Shaping an antibody Fv against a DUF4783 domain

The site on this DUF4783 domain-containing protein from Bacteroidota asks a binder to deal with two kinds of surface at once. One is helical, with charged and polar side chains interspersed among hydrophobic ones. The other is made of strands, where histidines sit beside backbone groups available for hydrogen bonding. An antibody has to cover the nonpolar patches while finding partners for the polar groups it takes out of water.

Target sequence: MYRVLSIFLLAGLCQLQAGAQIIPDGMGDAFGKGDAKALSAFFHESLEMTITGTDHHVSKAQATRILDSFFKSNPPLAFQVSFEGLKENSKYAIGTLKTENNTYRVNIFFLDREKQKLIYYLTIEKASLYELEP

Starting Fv: VH: EVQLQQSGPELVKPGASVKMSCKASGYTDDNYVMNWVKQSHGKSLEWIGRINMGDGDTFYNQKFKGKATLTVDKSSRTAHMELRSLTSADSALYFCVRFYFDDDDGYSYWGQGTTVTVSS VL: DILLTQSPAILSVSPGERVSFSCRASQSVYDLLHWYQQRTNGSPRLVIKYASELESGIPSRFSGSGSGTDFTLSINSVESEDIADYYCQQLFSSRVTFGGGTKLEIK

Computed backbone of the complex, before any changes:
Amino acid sequence: MYRVLSIFLLAGLCQLQAGAQIIPDGMGDAFGKGDAKALSAFFHESLEMTITGTDHHVSKAQATRILDSFFKSNPPLAFQVSFEGLKENSKYAIGTLKTENNTYRVNIFFLDREKQKLIYYLTIEKASLYELEP
Amino acid sequence: EVQLQQSGPELVKPGASVKMSCKASGYTDDNYVMNWVKQSHGKSLEWIGRINMGDGDTFYNQKFKGKATLTVDKSSRTAHMELRSLTSADSALYFCVRFYFDDDDGYSYWGQGTTVTVSS
Amino acid sequence: DILLTQSPAILSVSPGERVSFSCRASQSVYDLLHWYQQRTNGSPRLVIKYASELESGIPSRFSGSGSGTDFTLSINSVESEDIADYYCQQLFSSRVTFGGGTKLEIK
């Protein structure tokens, strides 16, 4: 129990000690509820999205409308962040979005702008069966 | 109301370039996207690309990269499209358009179209 | 690119009849599909937005349905002013595409 808590606390402390938590408060809840409007608070004014193999070069408003359409067709059941990290100058997060239809892998890339983490690149792709190990 | 006014028809020779304009009349802000659409033979519609009227950012249909160049003159609030290396395949009606999707105020506007005729 | 296939190419009906226009996408565009009317010598005019939402100023005899890959525009009682070409447009992809159009004729 104490060793399991220490490992979890160490992983959490590494993220907190390396800087602010990458995933903003409320983003995970917005994904899990399929609340595109709430998600839009985290969007850069323009962003790139890839939704099920289709690329989008869009404004915040357009991205919100597209995601709302996706969530209506794929009502979320749960969202869980599996990894957060840094690659070169980009902060990113990887999560799993379980929906009524399929499970999706979500990749989120952030820009830091005046103490805000804003999404500039977002992908939602169907998870393969091999990624869903029993 | 808001209307998109396009420049007049063009009769041009193969190999030449043409530059057409599109200006919004009435009230508009600077933060909207202008699209361009080609209509061939009075039927087929093809999206050429778009330009943000505020910052000049562009995104093109790959088919039209190298053929079309989109610019904005911010002082006159006029969008321009230049077509280069014209062939008979470029003879068409060209629209400027604000799609409903691209406009936060929820309006869709199409210009009256500019006819380009490439004659040998 | 996302291909939109409209059928039939020509619809020929009598005044007062119901007509339906078909648009099929090569992959899901969700509900991000618009319908346009283009009269002879006119510019396209938005009729239905987001698959099923009637545009302001369009008569209530027009309706739209569908999502994903199969979409329908319907006119429940055709009038002579409805003579036009009708196009579907998808906006799911940033690379916007249009259907090939369906011409409506009145007998």

All structures and outcomes here were computed rather than measured, with the effect of each substitution judged from how a predictive model rated the interface. Heavy- and light-chain residues carry the prefixes H: and L: and are numbered sequentially along each chain. Unprefixed residues, such as the histidine H56, belong to the target.

In the starting model, CDR-L1, L:Y50 and H:F101 lay against the helical face, which runs through Q62, R65, I66 and S69. CDR-L3 and CDR-H2 met the strand carrying H56 and H57. Each candidate was built on the best design so far, the incumbent, and compared with it.

The first candidate, L:S94D in CDR-L3, outperformed the starting design in silico. The serine had rested against H56 and H57 and hydrogen-bonded to the H57 backbone. Aspartate preserved all of this and added a hydrogen bond to the H57 side chain. A carboxylate is a good acceptor for an imidazole NH, which plausibly accounts for the gain. This design became the incumbent.

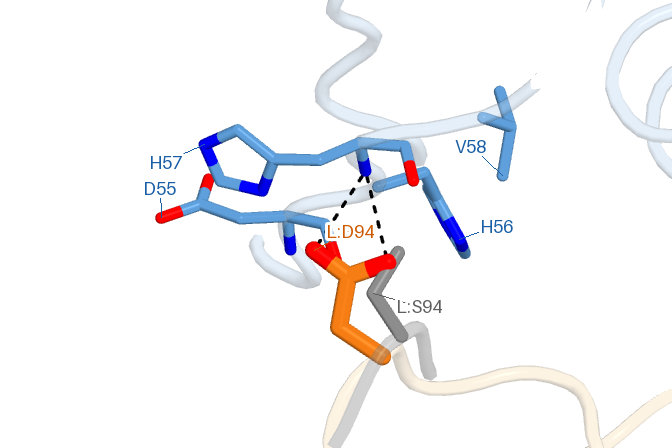
L:S94D beside target D55, H56, H57 and V58, with the old side chain in gray, the new one in orange and target residues in blue. Dashes in these pictures mark polar contacts in a single prediction; the description keeps to bonds found in a majority of the models.

With L:Y50Q in CDR-L2, predicted affinity fell steeply. The tyrosine had lain against R65, as aromatic rings often do with arginine. The glutamine variant yielded no reliable pose, so the loss of that ring contact was a possible cause that could not be inspected. Tyrosine stayed.

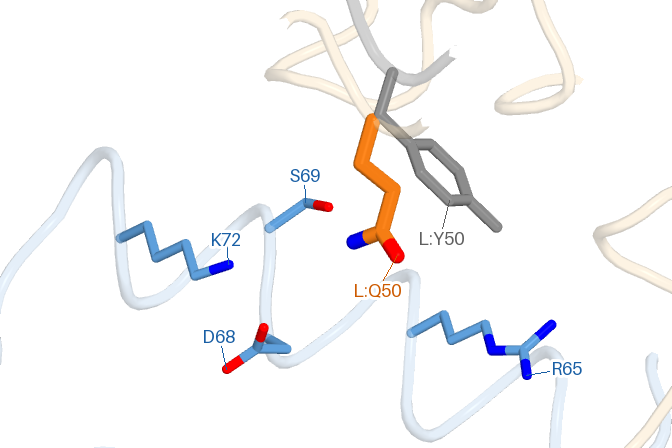
L:Y50Q shown with target R65, D68, S69 and K72.

L:Y50I, at the same position, was strongly disfavored by the calculation. Again the model could not place the Fv with confidence. A branched hydrocarbon had stood in for the tyrosine on R65 no better than a polar amide, and the incumbent was unchanged.

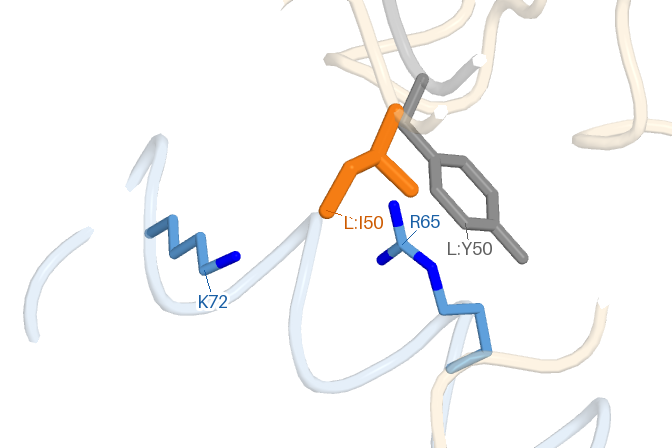
L:Y50I shown with target R65 and K72.

Predicted affinity rose with L:F92Y in CDR-L3. The phenylalanine had nestled among I51, T54, H56 and I66 while its backbone hydrogen-bonded to H56. Tyrosine kept the backbone bond and the packing against T54, H56 and I66, and its hydroxyl reached the backbone of I51. The ring thus seemed to fill the same hollow while satisfying a polar group at the rim. The substitution was carried forward.

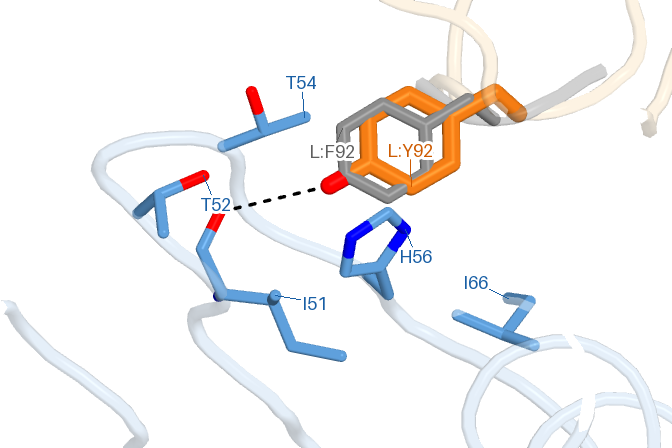
L:F92Y among target I51, T52, T54, H56 and I66.

H:F101N in CDR-H3 underperformed by a wide margin in silico. The phenyl ring had covered Q62, R65 and I66, whereas the smaller asparagine only grazed Q62. Nearby, H:D102 picked up a salt bridge with R65 and a contact with A61, and H:D103 hydrogen-bonded to S59. These additions apparently could not make up for the lost coverage of the helix, and the candidate was dropped.

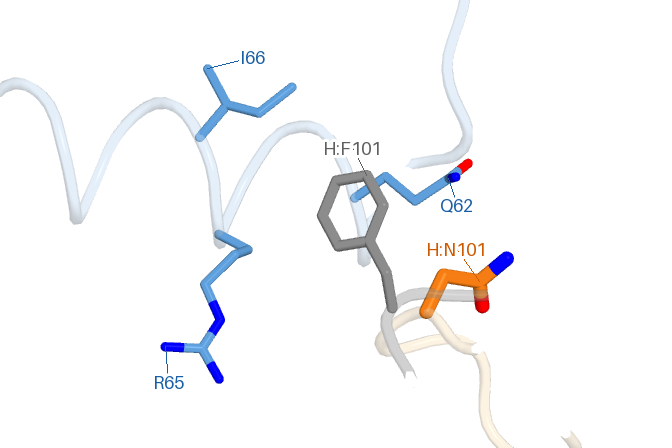
H:F101N next to target Q62, R65 and I66.

The combination of L:D31E, L:Y50W and L:Y92F brought a large fall in predicted affinity. In CDR-L1, the longer glutamate still hydrogen-bonded to S69 but no longer formed the aspartate's salt bridge with R65. Tryptophan lay on R65 as tyrosine had, and the return to phenylalanine removed the hydrogen bond to I51. L:D94 also lost its packing and side-chain bond with H57. With several things changing together, the damage could not be assigned to one substitution, and none was kept.

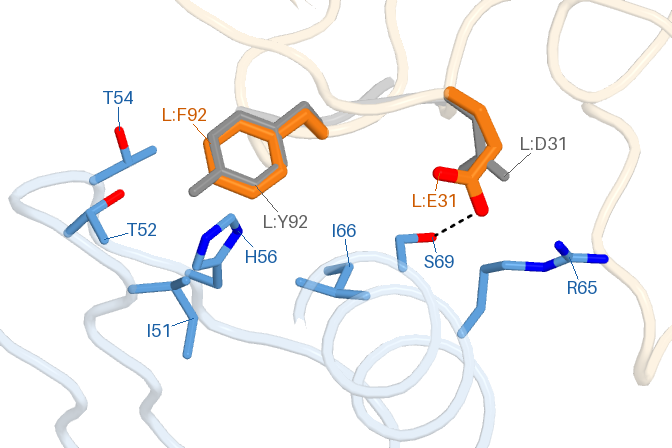
L:Y92F and L:D31E with target I51, T52, T54, H56, R65, I66 and S69.

The calculation heavily disfavored L:Y30E in CDR-L1. This tyrosine had spread over S69, F70 and S73, and with glutamate no dependable pose emerged. A flexible, charged side chain is probably a poor cover for a patch that includes a phenylalanine. The incumbent stood.

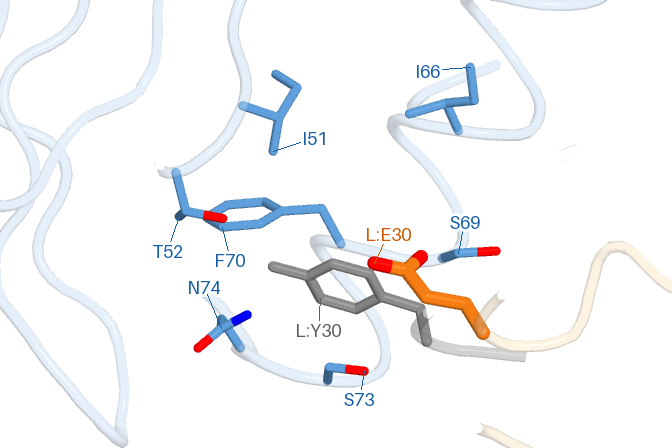
L:Y30E near target I51, I66, S69, F70 and S73.

H:D55N, H:F101N and H:D103Y, introduced together, outperformed the incumbent in silico. H:D103 had made no lasting contact, but tyrosine there lay across K37, A61, T64, R65 and D68 and hydrogen-bonded to D68. H:N101 gave up the phenylalanine's packing, this time touching A61 and hydrogen-bonding to Q62. H:D102 gained a salt bridge with R65, and the backbone of L:L91 bonded to Q62. Position H:55, in CDR-H2, had no steady contact before or after.

Since H:F101N alone had done so poorly, its effect evidently depended on its companions. A reasonable reading is that the new tyrosine restored aromatic coverage of the helix from another position, although no variant separated it from H:D55N. All three substitutions entered the incumbent.

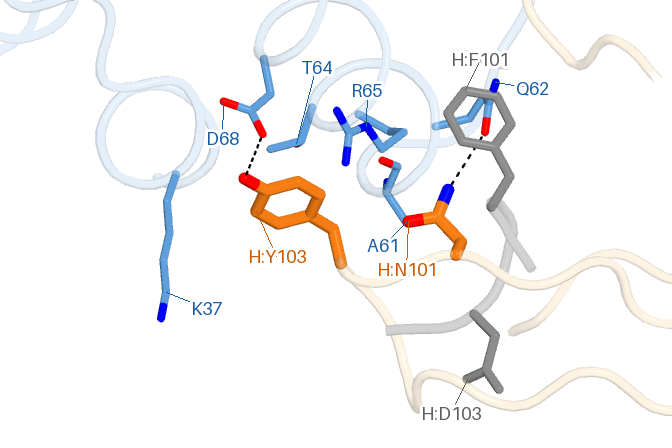
H:D103Y and H:F101N with target K37, A61, Q62, T64, R65 and D68, the old binder superposed on the new pose.

L:Y92L sent predicted affinity sharply down. Leucine retained the backbone bond and packing with H56 but no longer engaged I51, T54 or I66, and L:D94 lost its bond to the H57 side chain. Phenylalanine and tyrosine had both spanned from strand to helix, which suggests that this position needs the reach of a ring. Tyrosine was retained.

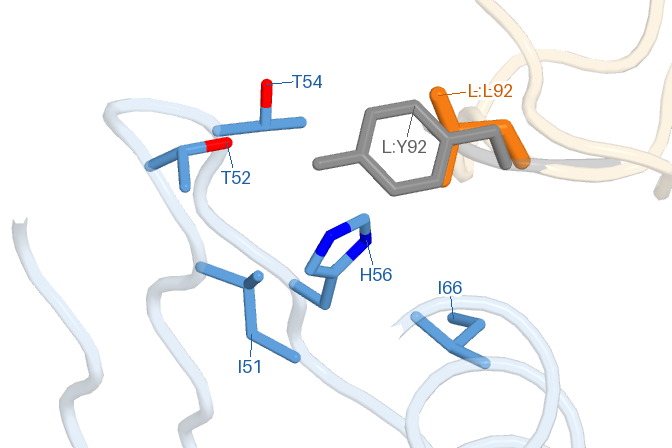
L:Y92L among target I51, T52, T54, H56 and I66.

H:D102L in CDR-H3 also underperformed greatly in silico. The aspartate had been paired with R65, while leucine found no stable contact with the target. Trading a salt bridge for an unengaged hydrophobic group was the likely cost, so aspartate remained.

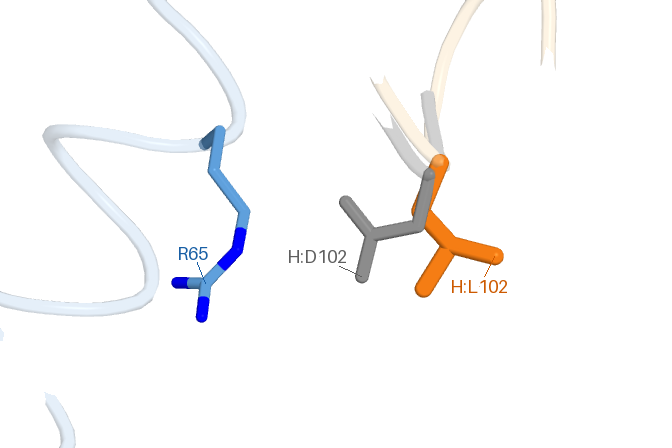
H:D102L beside target R65.

L:D31S was strongly disfavored by the calculation. In this incumbent, the aspartate formed salt bridges with R65 and K72 and a hydrogen bond with S69. Serine can hydrogen-bond but carries no charge, and the model settled on no trustworthy pose. Together with the earlier glutamate, tested only in combination, this hinted that both charge and length mattered. The substitution was discarded.

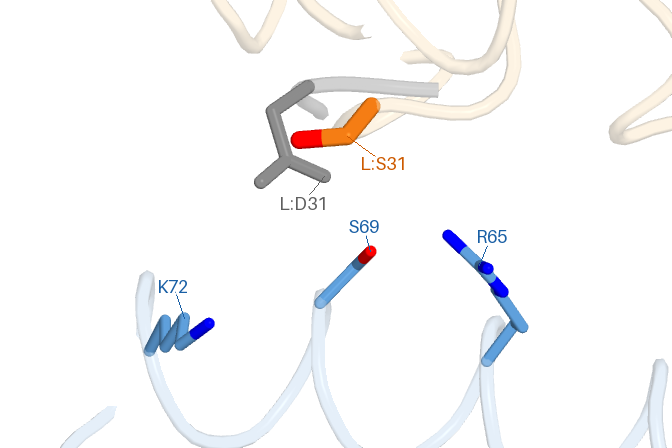
L:D31S with target R65, S69 and K72.

L:Y50P left predicted affinity essentially unchanged. Proline only brushed R65, where tyrosine had packed, and L:D31 lost its salt bridge to that arginine. The contacts did not explain why this was tolerated when glutamine and isoleucine were not, though those had been tried before CDR-H3 was altered. A ring on R65 from this position was therefore not indispensable in every setting. The incumbent kept its tyrosine.

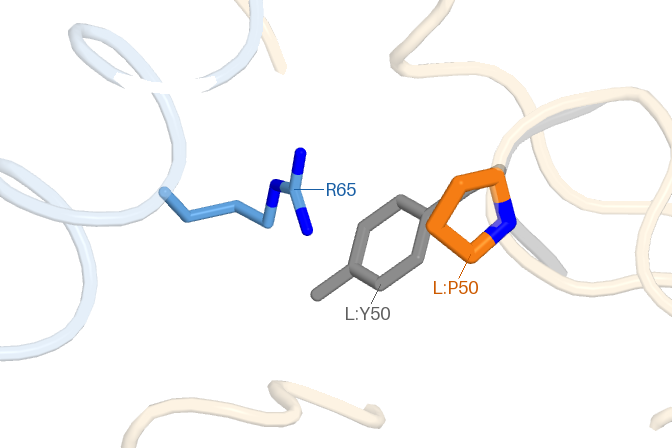
L:Y50P beside target R65.

L:L32I in CDR-L1 was favored by the calculation. Isoleucine sat against R65, I66 and S69, just as leucine had. Elsewhere, L:Y92 lost its hydrogen bond to I51, and H:D102 came close to the like-charged D68, neither an obvious benefit. The beta-branched shape may have fitted the helix better, but the contacts themselves offered no explanation. This candidate became the incumbent.

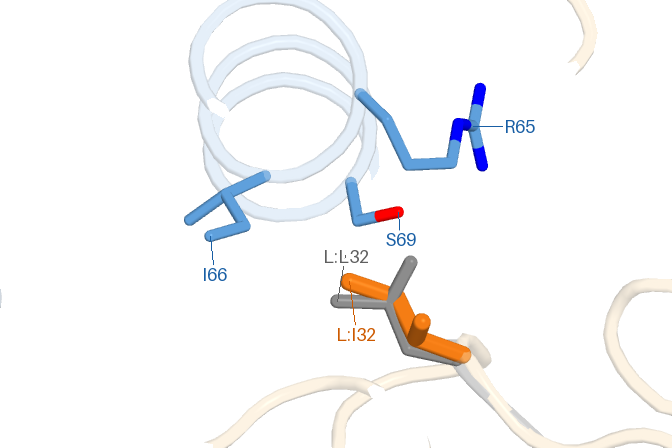
L:L32I against target R65, I66 and S69.

With H:G106A in CDR-H3, predicted affinity fell a long way. The glycine had made no persistent contact with the target, yet adding a methyl group left the model without a credible pose. Glycine permits backbone angles and tight spaces that alanine does not, so it may have been supporting the shape of the loop. It was kept.

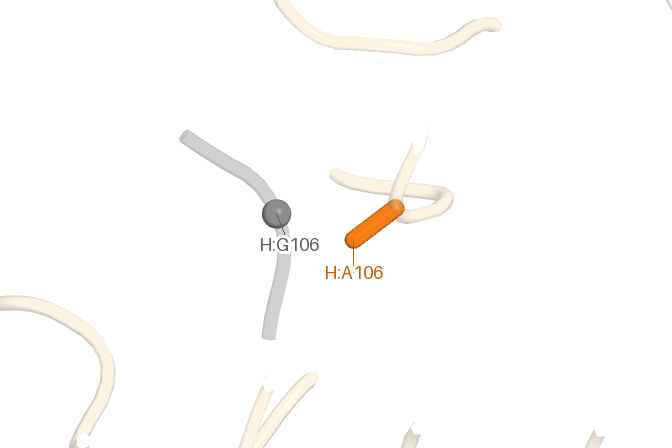
H:G106A, with no target residue near enough to be drawn.

The best design overall carried H:D55N, H:F101N, H:D103Y, L:L32I, L:F92Y and L:S94D. It far outperformed the starting Fv in silico, and its interface was predicted with confidence.

Final Fv: VH: EVQLQQSGPELVKPGASVKMSCKASGYTDDNYVMNWVKQSHGKSLEWIGRINMGNGDTFYNQKFKGKATLTVDKSSRTAHMELRSLTSADSALYFCVRFYNDYDDGYSYWGQGTTVTVSS VL: DILLTQSPAILSVSPGERVSFSCRASQSVYDILHWYQQRTNGSPRLVIKYASELESGIPSRFSGSGSGTDFTLSINSVESEDIADYYCQQLYSDRVTFGGGTKLEIK

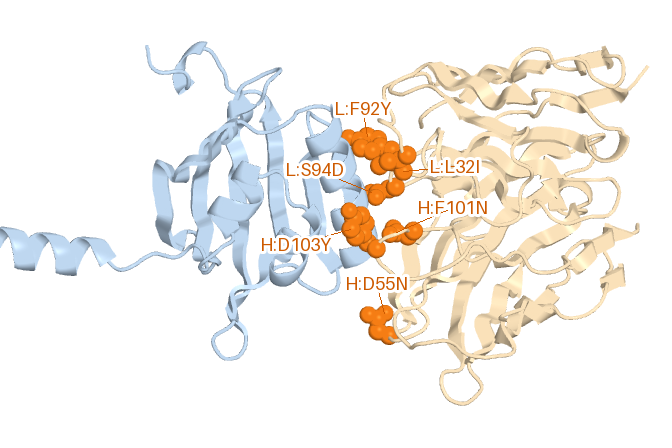
The final complex, with the target in pale blue, the binder in pale orange and side chains that differ from the start as orange spheres.

For this target, the predictions favor surrounding R65 with both charge and packing: aspartates at L:31 and H:102, isoleucine at L:32 and tyrosine at L:50, where proline was also tolerated. They favor aromatic coverage of the helical face, with L:Y30 over F70 and H:Y103 reaching D68, the latter in company with H:N101 on Q62. On the strand side, they favor tyrosine at L:92 to bridge H56 and I66, and aspartate at L:94 to pair with H57, which H:R50 and H:F59 also contact. They argue against neutralizing the aspartates that face R65, putting glutamate at L:30, leucine at L:92 or glutamine or isoleucine at L:50, and removing the ring at H:101 on its own. They also favor leaving H:G106 alone, even though it makes no steady contact with the target.